# Nanobody recognition of a bacterial DUF559 domain

The target is a bacterial DUF559 domain-containing protein, and the sequence shown may be a single domain of it. The site combines helical surfaces with adjoining loops, and the binder is a nanobody (VHH) of 122 residues.

Target sequence: MDSVRLNARELRNNMTNQERKLWAMLKNKSFYGFKFRRQYPIGNYIVDFICCSEKIIIEIDGGQHNNSENIEYDEQRTRYLESRGYRVLRFWNSEINENISGVYKKLQQEFKVVDI

Starting nanobody: DVQLVESGGGLVQPGGSLRLSCAASGFTSSIYKMGWFRQAPGKEREFIGAIIISVGLTFYAVSEKGRFTISRDNSKNTLYLQMNSLRPEDTAVYYCAADDLTYDDPDDYDYWGQGTLVTVSS

Structure prediction before any mutation:
């Protein structure tokens, strides 16, 4: 088992509170019937959530992005994922905790779902 | 533990309406999300819709196109499914489910009701 797959397995077993909240919205095809996977390996990266059919990745950010090394790493990560045809959506932990309705609305817009 | 009991199923004519109830009891303060599923004979269980308890956000499977509405009575810990314009293909056993965000199988709901049968036929 390569190190990326082992790390993904470990992360899938250790969800943060914010990851659990978002996953509760996505799991079991709960979001417009789309299938999501969590802690999914792509190349050398592990993404928080992915809808493979729509090539959309959703990332929850714990929030240390004012460090130049973290910014550069995140930019390289995003460029790699986009080069593979994925679109990356990012949310802060605070958005998940304090504005889950806004997160839902943003996802509706990005998945281009019609009115329910 | 949380227990979920569905009620309100029965026989209804095409075009009719029916409201299902799901009464939650036990340690319900831990519930984060409640939802409705259905399973027709010989078919896979199908998500209908859910509500995030703390904020009242509802969301639905696309297939229902506004015919079904989820609501909740906070004072009674009761989830409702209002079904309008019913069709024979809506015939199924309807299940209530709840998720409390504790660590367990994150790909399944933590609690399930026994189900209530809805039959749509003339």
């Amino acid at each position: 088992m390569d190190s990326v797959r082992l790390n993904a397995r470990e992360l899938r077993n250790n969800m943060t509170n914010q990851e659990r909240k978002l996953w509760a919205m996505l799991k079991n095809k709960s979001f417009y019937g789309f299938k999501f996977r969590r802690q999914y390996p792509i190349g050398n990266y592990i993404v928080d959530f992915i809808c493979c059919s729509e090539k959309i990745i959703i990332e929850i950010d714990g929030g240390q992005h004012n460090n130049s090394e973290n910014i550069e790493y995140d930019e390289q990560r995003t460029r790699y994922l986009e080069s593979r045809g994925y679109r990356v959506l990012r949310f802060w932990n605070s958005e998940i905790n304090e504005n889950i309705s806004g997160v839902y609305k943003k996802l509706q817009q990005e998945f281009k779902v019609v009115d329910i | 533990d949380v227990q979920l009991v569905e009620s309100g199923g029965g026989l209804v004519q095409p075009g009719g309406s029916l409201r299902l109830s799901c009464a939650a009891s036990g340690f319900t303060s831990s519930i984060y999300k409640m939802g409705w599923f259905r399973q027709a004979p010989g078919k896979e269980r199908e998500f209908i819709g859910a509500i995030i308890i703390s904020v009242g956000l509802t969301f639905y499977a696309v297939s229902e196109k506004g015919r079904f509405t989820i609501s909740r009575d906070n004072s009674k810990n009761t989830l409702y499914l209002q079904m309008n314009s019913l069709r024979p293909e809506d015939t199924a056993v309807y299940y209530c489910a709840a998720d409390d965000l504790t660590y367990d199988d994150p790909d399944d709901y933590d609690y399930w009701g026994q189900g209530t049968l809805v039959t749509v036929s003339s």

Numbering is sequential along each chain and follows no antibody scheme. The target's site offers basic side chains (R20, K21, K27, R38), hydrophobic and aromatic surface (M15, W23, A24, M25, I100, Y104), and neutral polar groups such as N28 and S30.

In the starting nanobody, Y32 and K33 of the first binding loop, CDR1, lie against target A24. CDR2 covers target M25, I100 and Y104, while CDR3 forms salt bridges from D99 to target K27 and from D107 to target R38. Framework residues F37, F47 and V62 touch target N28, S30 and Y32, respectively.

All structures and binding effects here are computed predictions that no experiment has tested. Each candidate adds mutations to the running best nanobody and is compared with it.

## Y32R + Y103F

Y32R in CDR1 and Y103F in CDR3 together score below the starting design. Binder Y32 rests against target K21 and A24, whereas Y103 only grazes target R20. Arginine may be unwelcome beside a lysine, but the candidate has no reliable pose and the two effects cannot be separated.

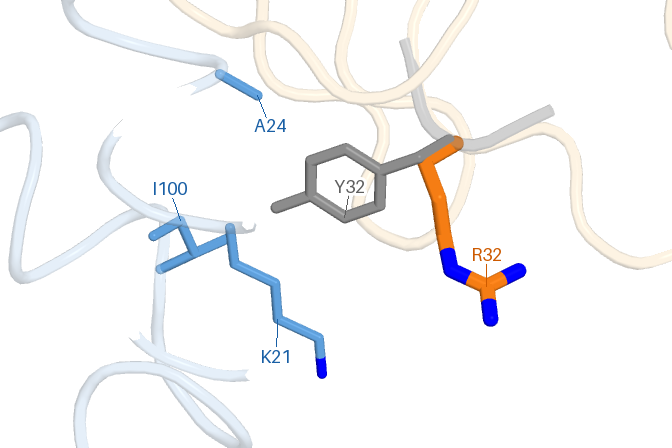
Y32R, overlaid on the earlier pose, with the old side chain gray, the new one orange and target K21, A24 and I100 blue. The close-ups each come from a single predicted structure, whose polar contacts are dashed; some don't hold up in repeat predictions, and the text doesn't count them.

## Y32F + T58P

Pairing Y32F with T58P in CDR2 is predicted to impair binding, so the starting design stays. The ring that meets target K21 and A24 loses its hydroxyl, and proline replaces a threonine in marginal contact with target Y104. Proline could distort the backbone, though the model is too uncertain to show which mutation matters.

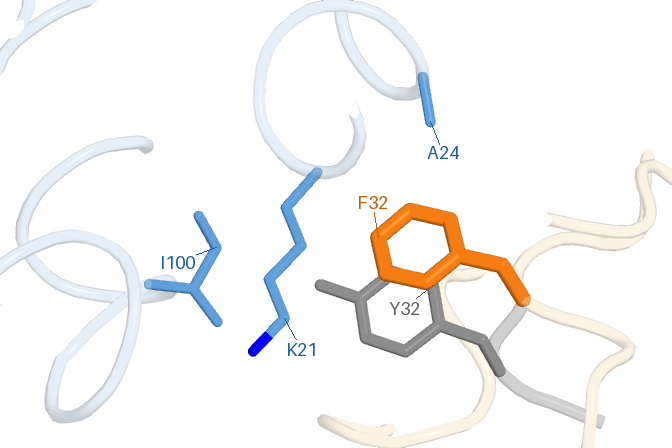
Y32F beside target K21, A24 and I100.

## P106S

With P106S in CDR3, the modelled interface improves greatly, and this candidate becomes the running best. Proline lies against target M15 and R38 and makes a backbone hydrogen bond to W23, whereas serine only brushes target K27 and N28.

The nanobody shifts: its I31 settles against target N17, R20 and K21, while its Y32 and F37 lose their packing. The gain therefore seems to come from the rearrangement more than from serine's own contacts.

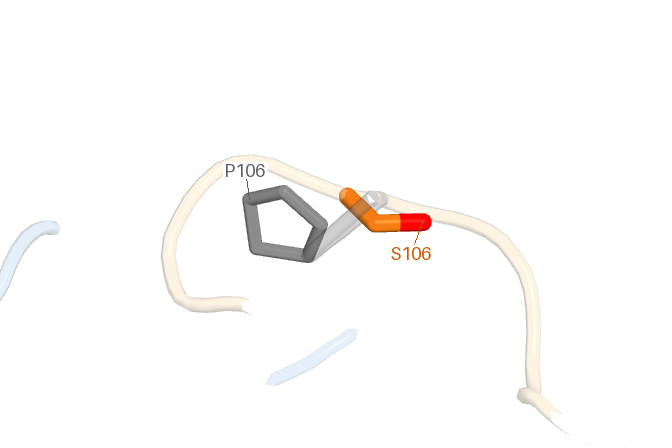
P106S, with the old binder overlaid on the new pose and no target residue near enough to draw.

## L57V

The CDR2 mutation L57V scores far below the running best. Leucine sits against target I100 and Y104, and the valine candidate cannot be placed with confidence. A shorter side chain that branches near the backbone probably fits this hydrophobic patch poorly.

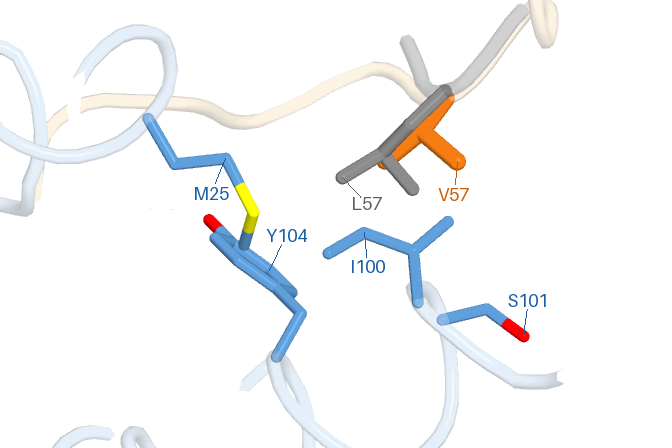
L57V facing target M25, I100, S101 and Y104.

## D104M

D104M in CDR3 is expected to hurt binding severely. In the running best, binder D104 nestles against target W23 and R38, with a hydrogen bond to the first and a salt bridge to the second. No dependable pose emerges for methionine, whose lack of a carboxylate plausibly costs both bonds.

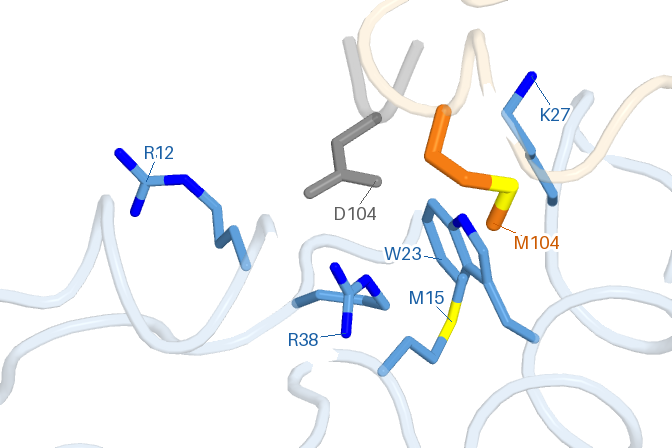
D104M, overlaid on the earlier pose, near target M15, W23, K27 and R38.

## D104E

The conservative mutation D104E is far inferior by the score. Glutamate keeps the salt bridge to target R38, adds one to R20 and touches M15. However, it loses aspartate's packing on target W23 and R38 and bonds to W23 through its backbone. In this pose, aspartate's short reach appears to matter as well as its charge.

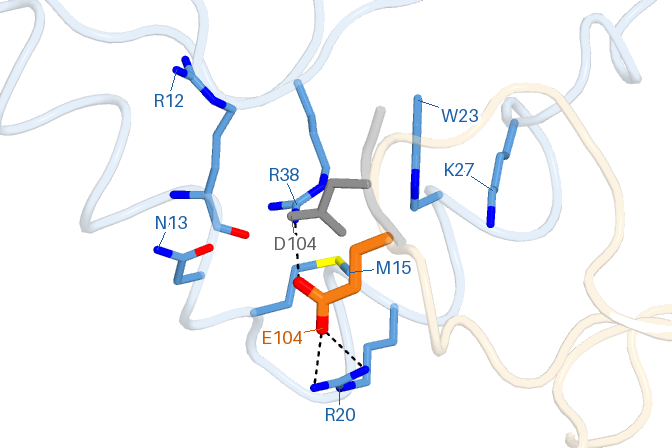
D104E near target M15, R20, W23 and R38, with the old binder overlaid on the new pose.

## I31W

When CDR1 takes I31W, the modelled interface deteriorates sharply. Tryptophan covers target N17, R20 and K21 as isoleucine does, but the backbone hydrogen bond to R20 disappears. Binder D100 and L101 also lose contacts with target R20, and binder D99 loses a hydrogen bond to target N28 while binder S106 gains one. The bulky ring seems to disturb the surrounding network.

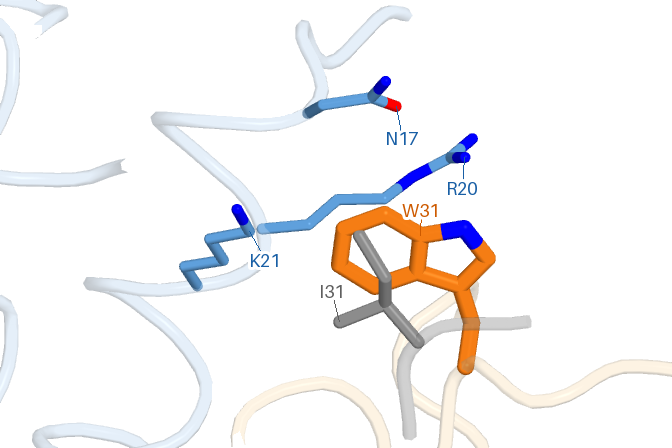
I31W against target N17, R20 and K21.

## K33S

K33S in CDR1 is predicted to impair binding greatly. Lysine leans on target A24 and hydrogen-bonds to the backbone of A24 and K27, as well as to N28 and S30. Serine scarcely reaches target A24, and the pose shifts, trading the packing of binder I31 for that of Y32 and F37. Serine is probably too short to anchor this position.

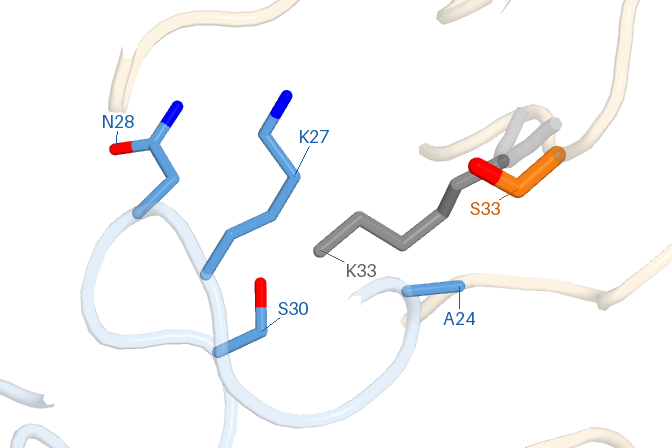
K33S near target A24, K27, N28 and S30.

## I31W + L57I

The combination I31W + L57I scores far below the running best. It alters both the CDR1 contact with target N17, R20 and K21 and the CDR2 contact with target I100 and Y104, leaving the pose unresolved. Since I31W alone is very costly, this says little about L57I.

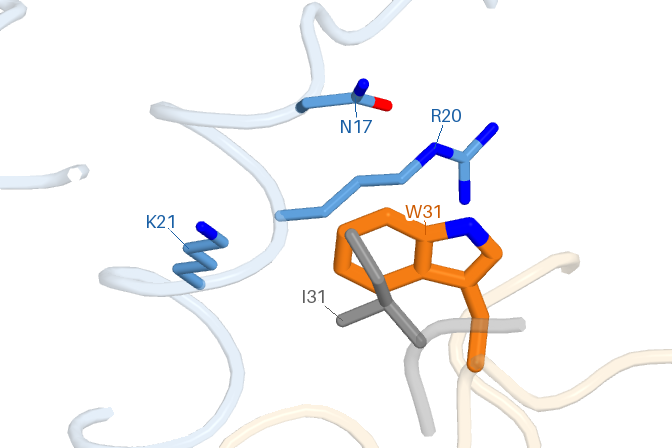
The I31W mutation of this pair, with target N17, R20 and K21.

## K33Q

K33Q scores above the running best and is carried forward with P106S. Glutamine keeps lysine's packing on target A24 and its hydrogen bond to that backbone, but gives up the other bonds. The pose shifts: binder I31 loses its packing, while Y32, F37 and F47 meet target K21, N28 and S30, respectively. Serine produces a similar exchange of contacts, which suggests that glutamine's advantage over it lies in holding target A24.

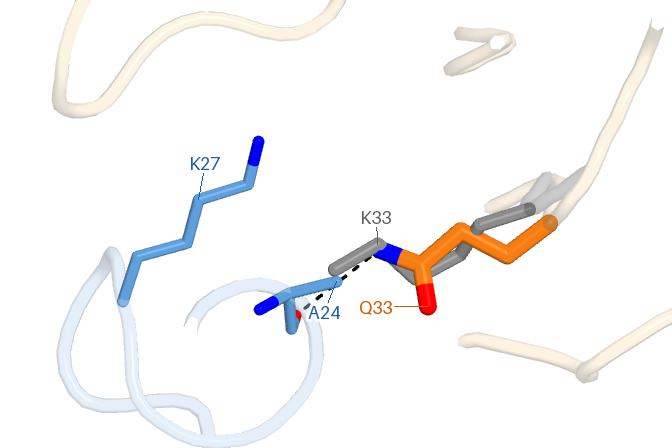
K33Q beside target A24 and K27, with the old binder overlaid on the new pose.

## V55A + S106P

V55A in CDR2 with S106P in CDR3 is expected to help binding, and both enter the running best. Position 55 only skims target I100 and S101 with either side chain. The restored proline meets target M15 and forms backbone hydrogen bonds to W23 and K27, which serine hardly contacts. Proline's value may thus depend on the surrounding pose, although its share cannot be separated from that of V55A.

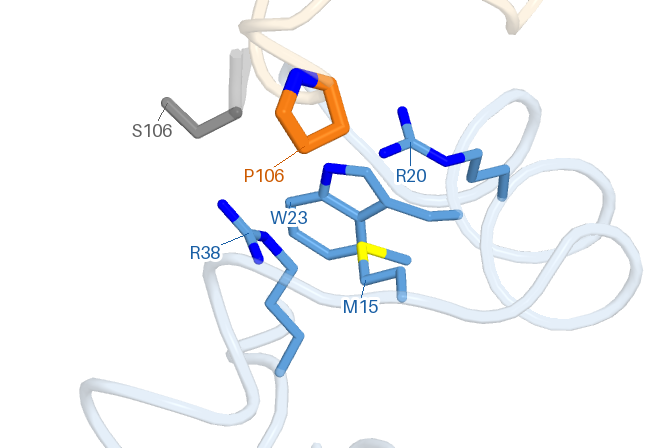
S106P among target M15, R20, W23 and R38.

## Y109F

Y109F in CDR3 is inferior by the score. Both rings lie against target K27, so the contacts do not explain the preference for the hydroxyl.

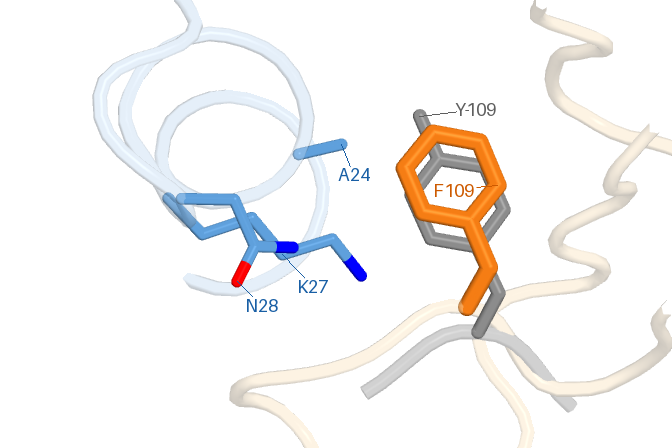
Y109F near target A24, K27 and N28.

## L57I

On its own, L57I is predicted to impair binding. Leucine and isoleucine both contact target S101 and Y104. As with valine, branching near the backbone may give a poorer fit.

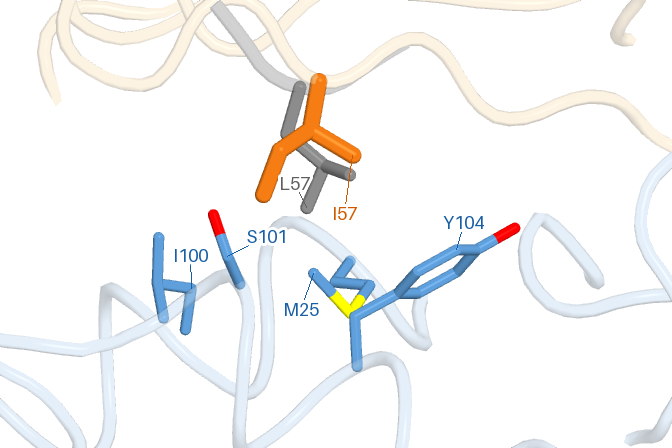
L57I facing target M25, I100, S101 and Y104.

## D107G

D107G in CDR3 scores about level with the running best and is not kept. Aspartate's hydrogen bond to target W23 and salt bridge to R38 give way to a backbone bond to target N28. Binder Y103 gains contact with target N13, while binder P106 leaves target M15. A more flexible loop may offset the lost bonds.

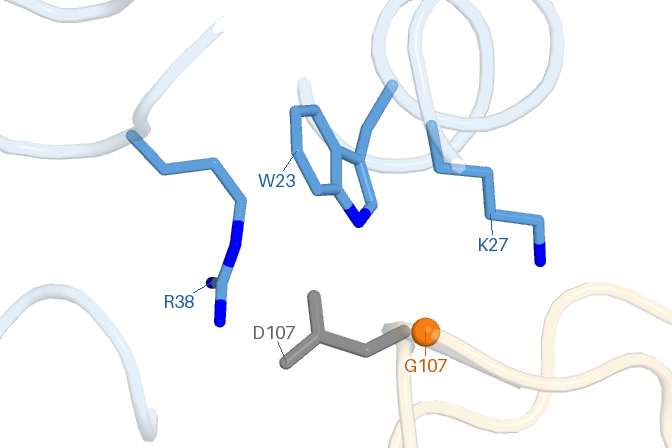
D107G with target W23, K27 and R38.

## Q33Y

With Q33Y, the modelled interface deteriorates greatly. Tyrosine still touches target A24 but lacks glutamine's hydrogen bond to its backbone. Binder I52 moves from target I100 to M25, and binder F59 loses target S30, although binder P106 gains target R38. The missing bond and added bulk are both plausible causes.

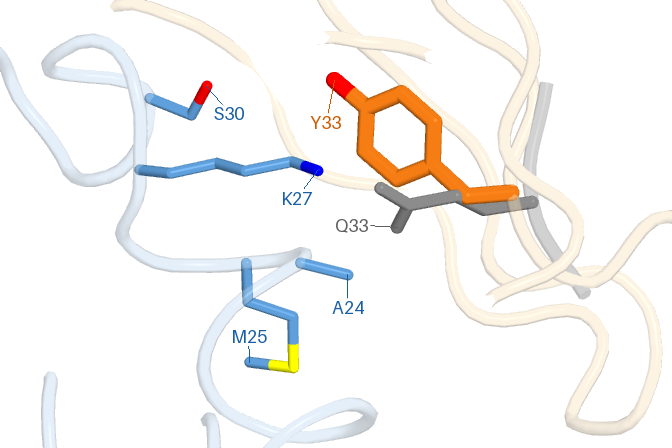
Q33Y near target A24, M25, K27 and S30.

## L57Y + Y109F

Together, L57Y and Y109F are expected to hurt binding badly. The original residues meet target S101 and Y104 in CDR2 and target K27 in CDR3, and the candidate yields no trustworthy pose. Tyrosine may be too large at position 57, but Y109F carries a penalty of its own.

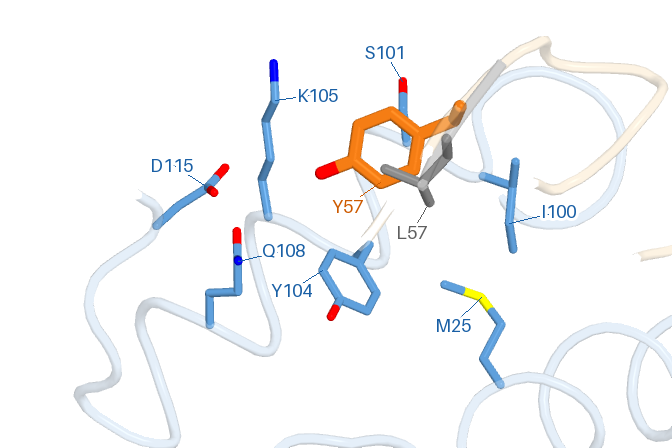
L57Y with nearby target residues, including M25, I100, S101 and Y104.

## F59W

F59W in CDR2 scores below the running best. Tryptophan retains phenylalanine's contacts with target M25 and Y104 and replaces its packing on S30 with a hydrogen bond to that backbone. Binder P106 meanwhile loses its bond to target K27, so accommodating the larger ring may cost more than the new bond supplies.

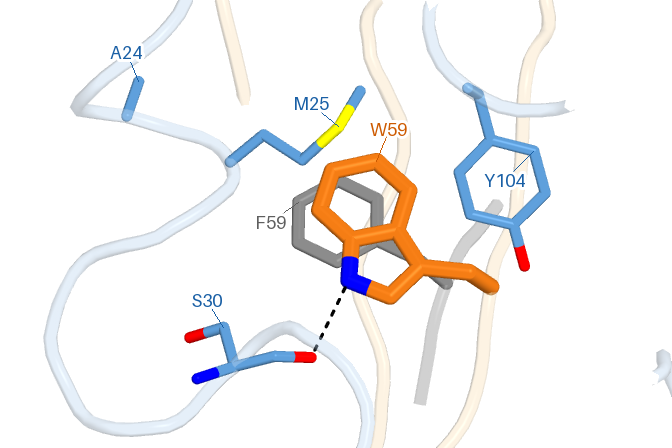
F59W against target A24, M25, S30 and Y104.

## The resulting nanobody: K33Q + V55A

The overall best is the candidate produced by V55A + S106P, which scores far above the start. Because position 106 returns to proline, it differs from the start only by K33Q + V55A.

Final nanobody: DVQLVESGGGLVQPGGSLRLSCAASGFTSSIYQMGWFRQAPGKEREFIGAIIISAGLTFYAVSEKGRFTISRDNSKNTLYLQMNSLRPEDTAVYYCAADDLTYDDPDDYDYWGQGTLVTVSS

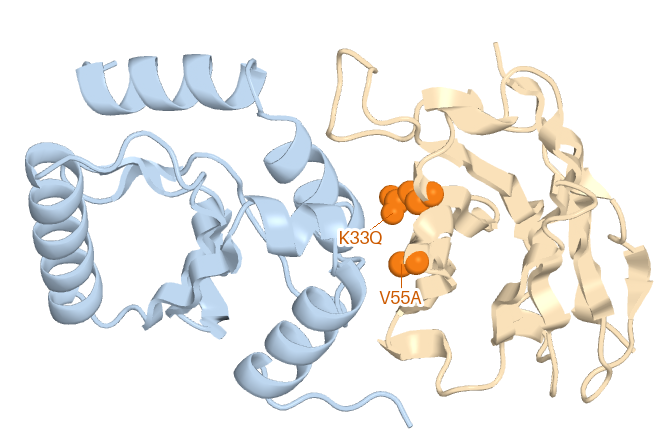
The final complex, with the target pale blue, the binder pale orange and the side chains of K33Q and V55A as orange spheres.

## What this target wants from a binder

The predictions favor glutamine at binder position 33, where it packs on target A24 and hydrogen-bonds to its backbone. The hydrophobic surface around target M25, I100 and Y104 is covered by binder I52, L57 and F59, with leucine preferred at 57 and phenylalanine at 59. Binder Y32 and framework F37, F47 and V62 extend the interface, though none is tested alone.

In CDR3, the models place acidic D99 and aromatic Y109 against target K27, with tyrosine preferred to phenylalanine. Other needs seem to depend on the pose: the P106S arrangement favors I31 and D104, whereas the final one tolerates losing the salt bridge from D107 to target R38.

The predictions disfavor serine or tyrosine at binder position 33, valine or isoleucine at 57, tryptophan at 31 or 59, and methionine or glutamate at 104. Overall, they reward side chains of matching length and shape over added bulk or extra contacts.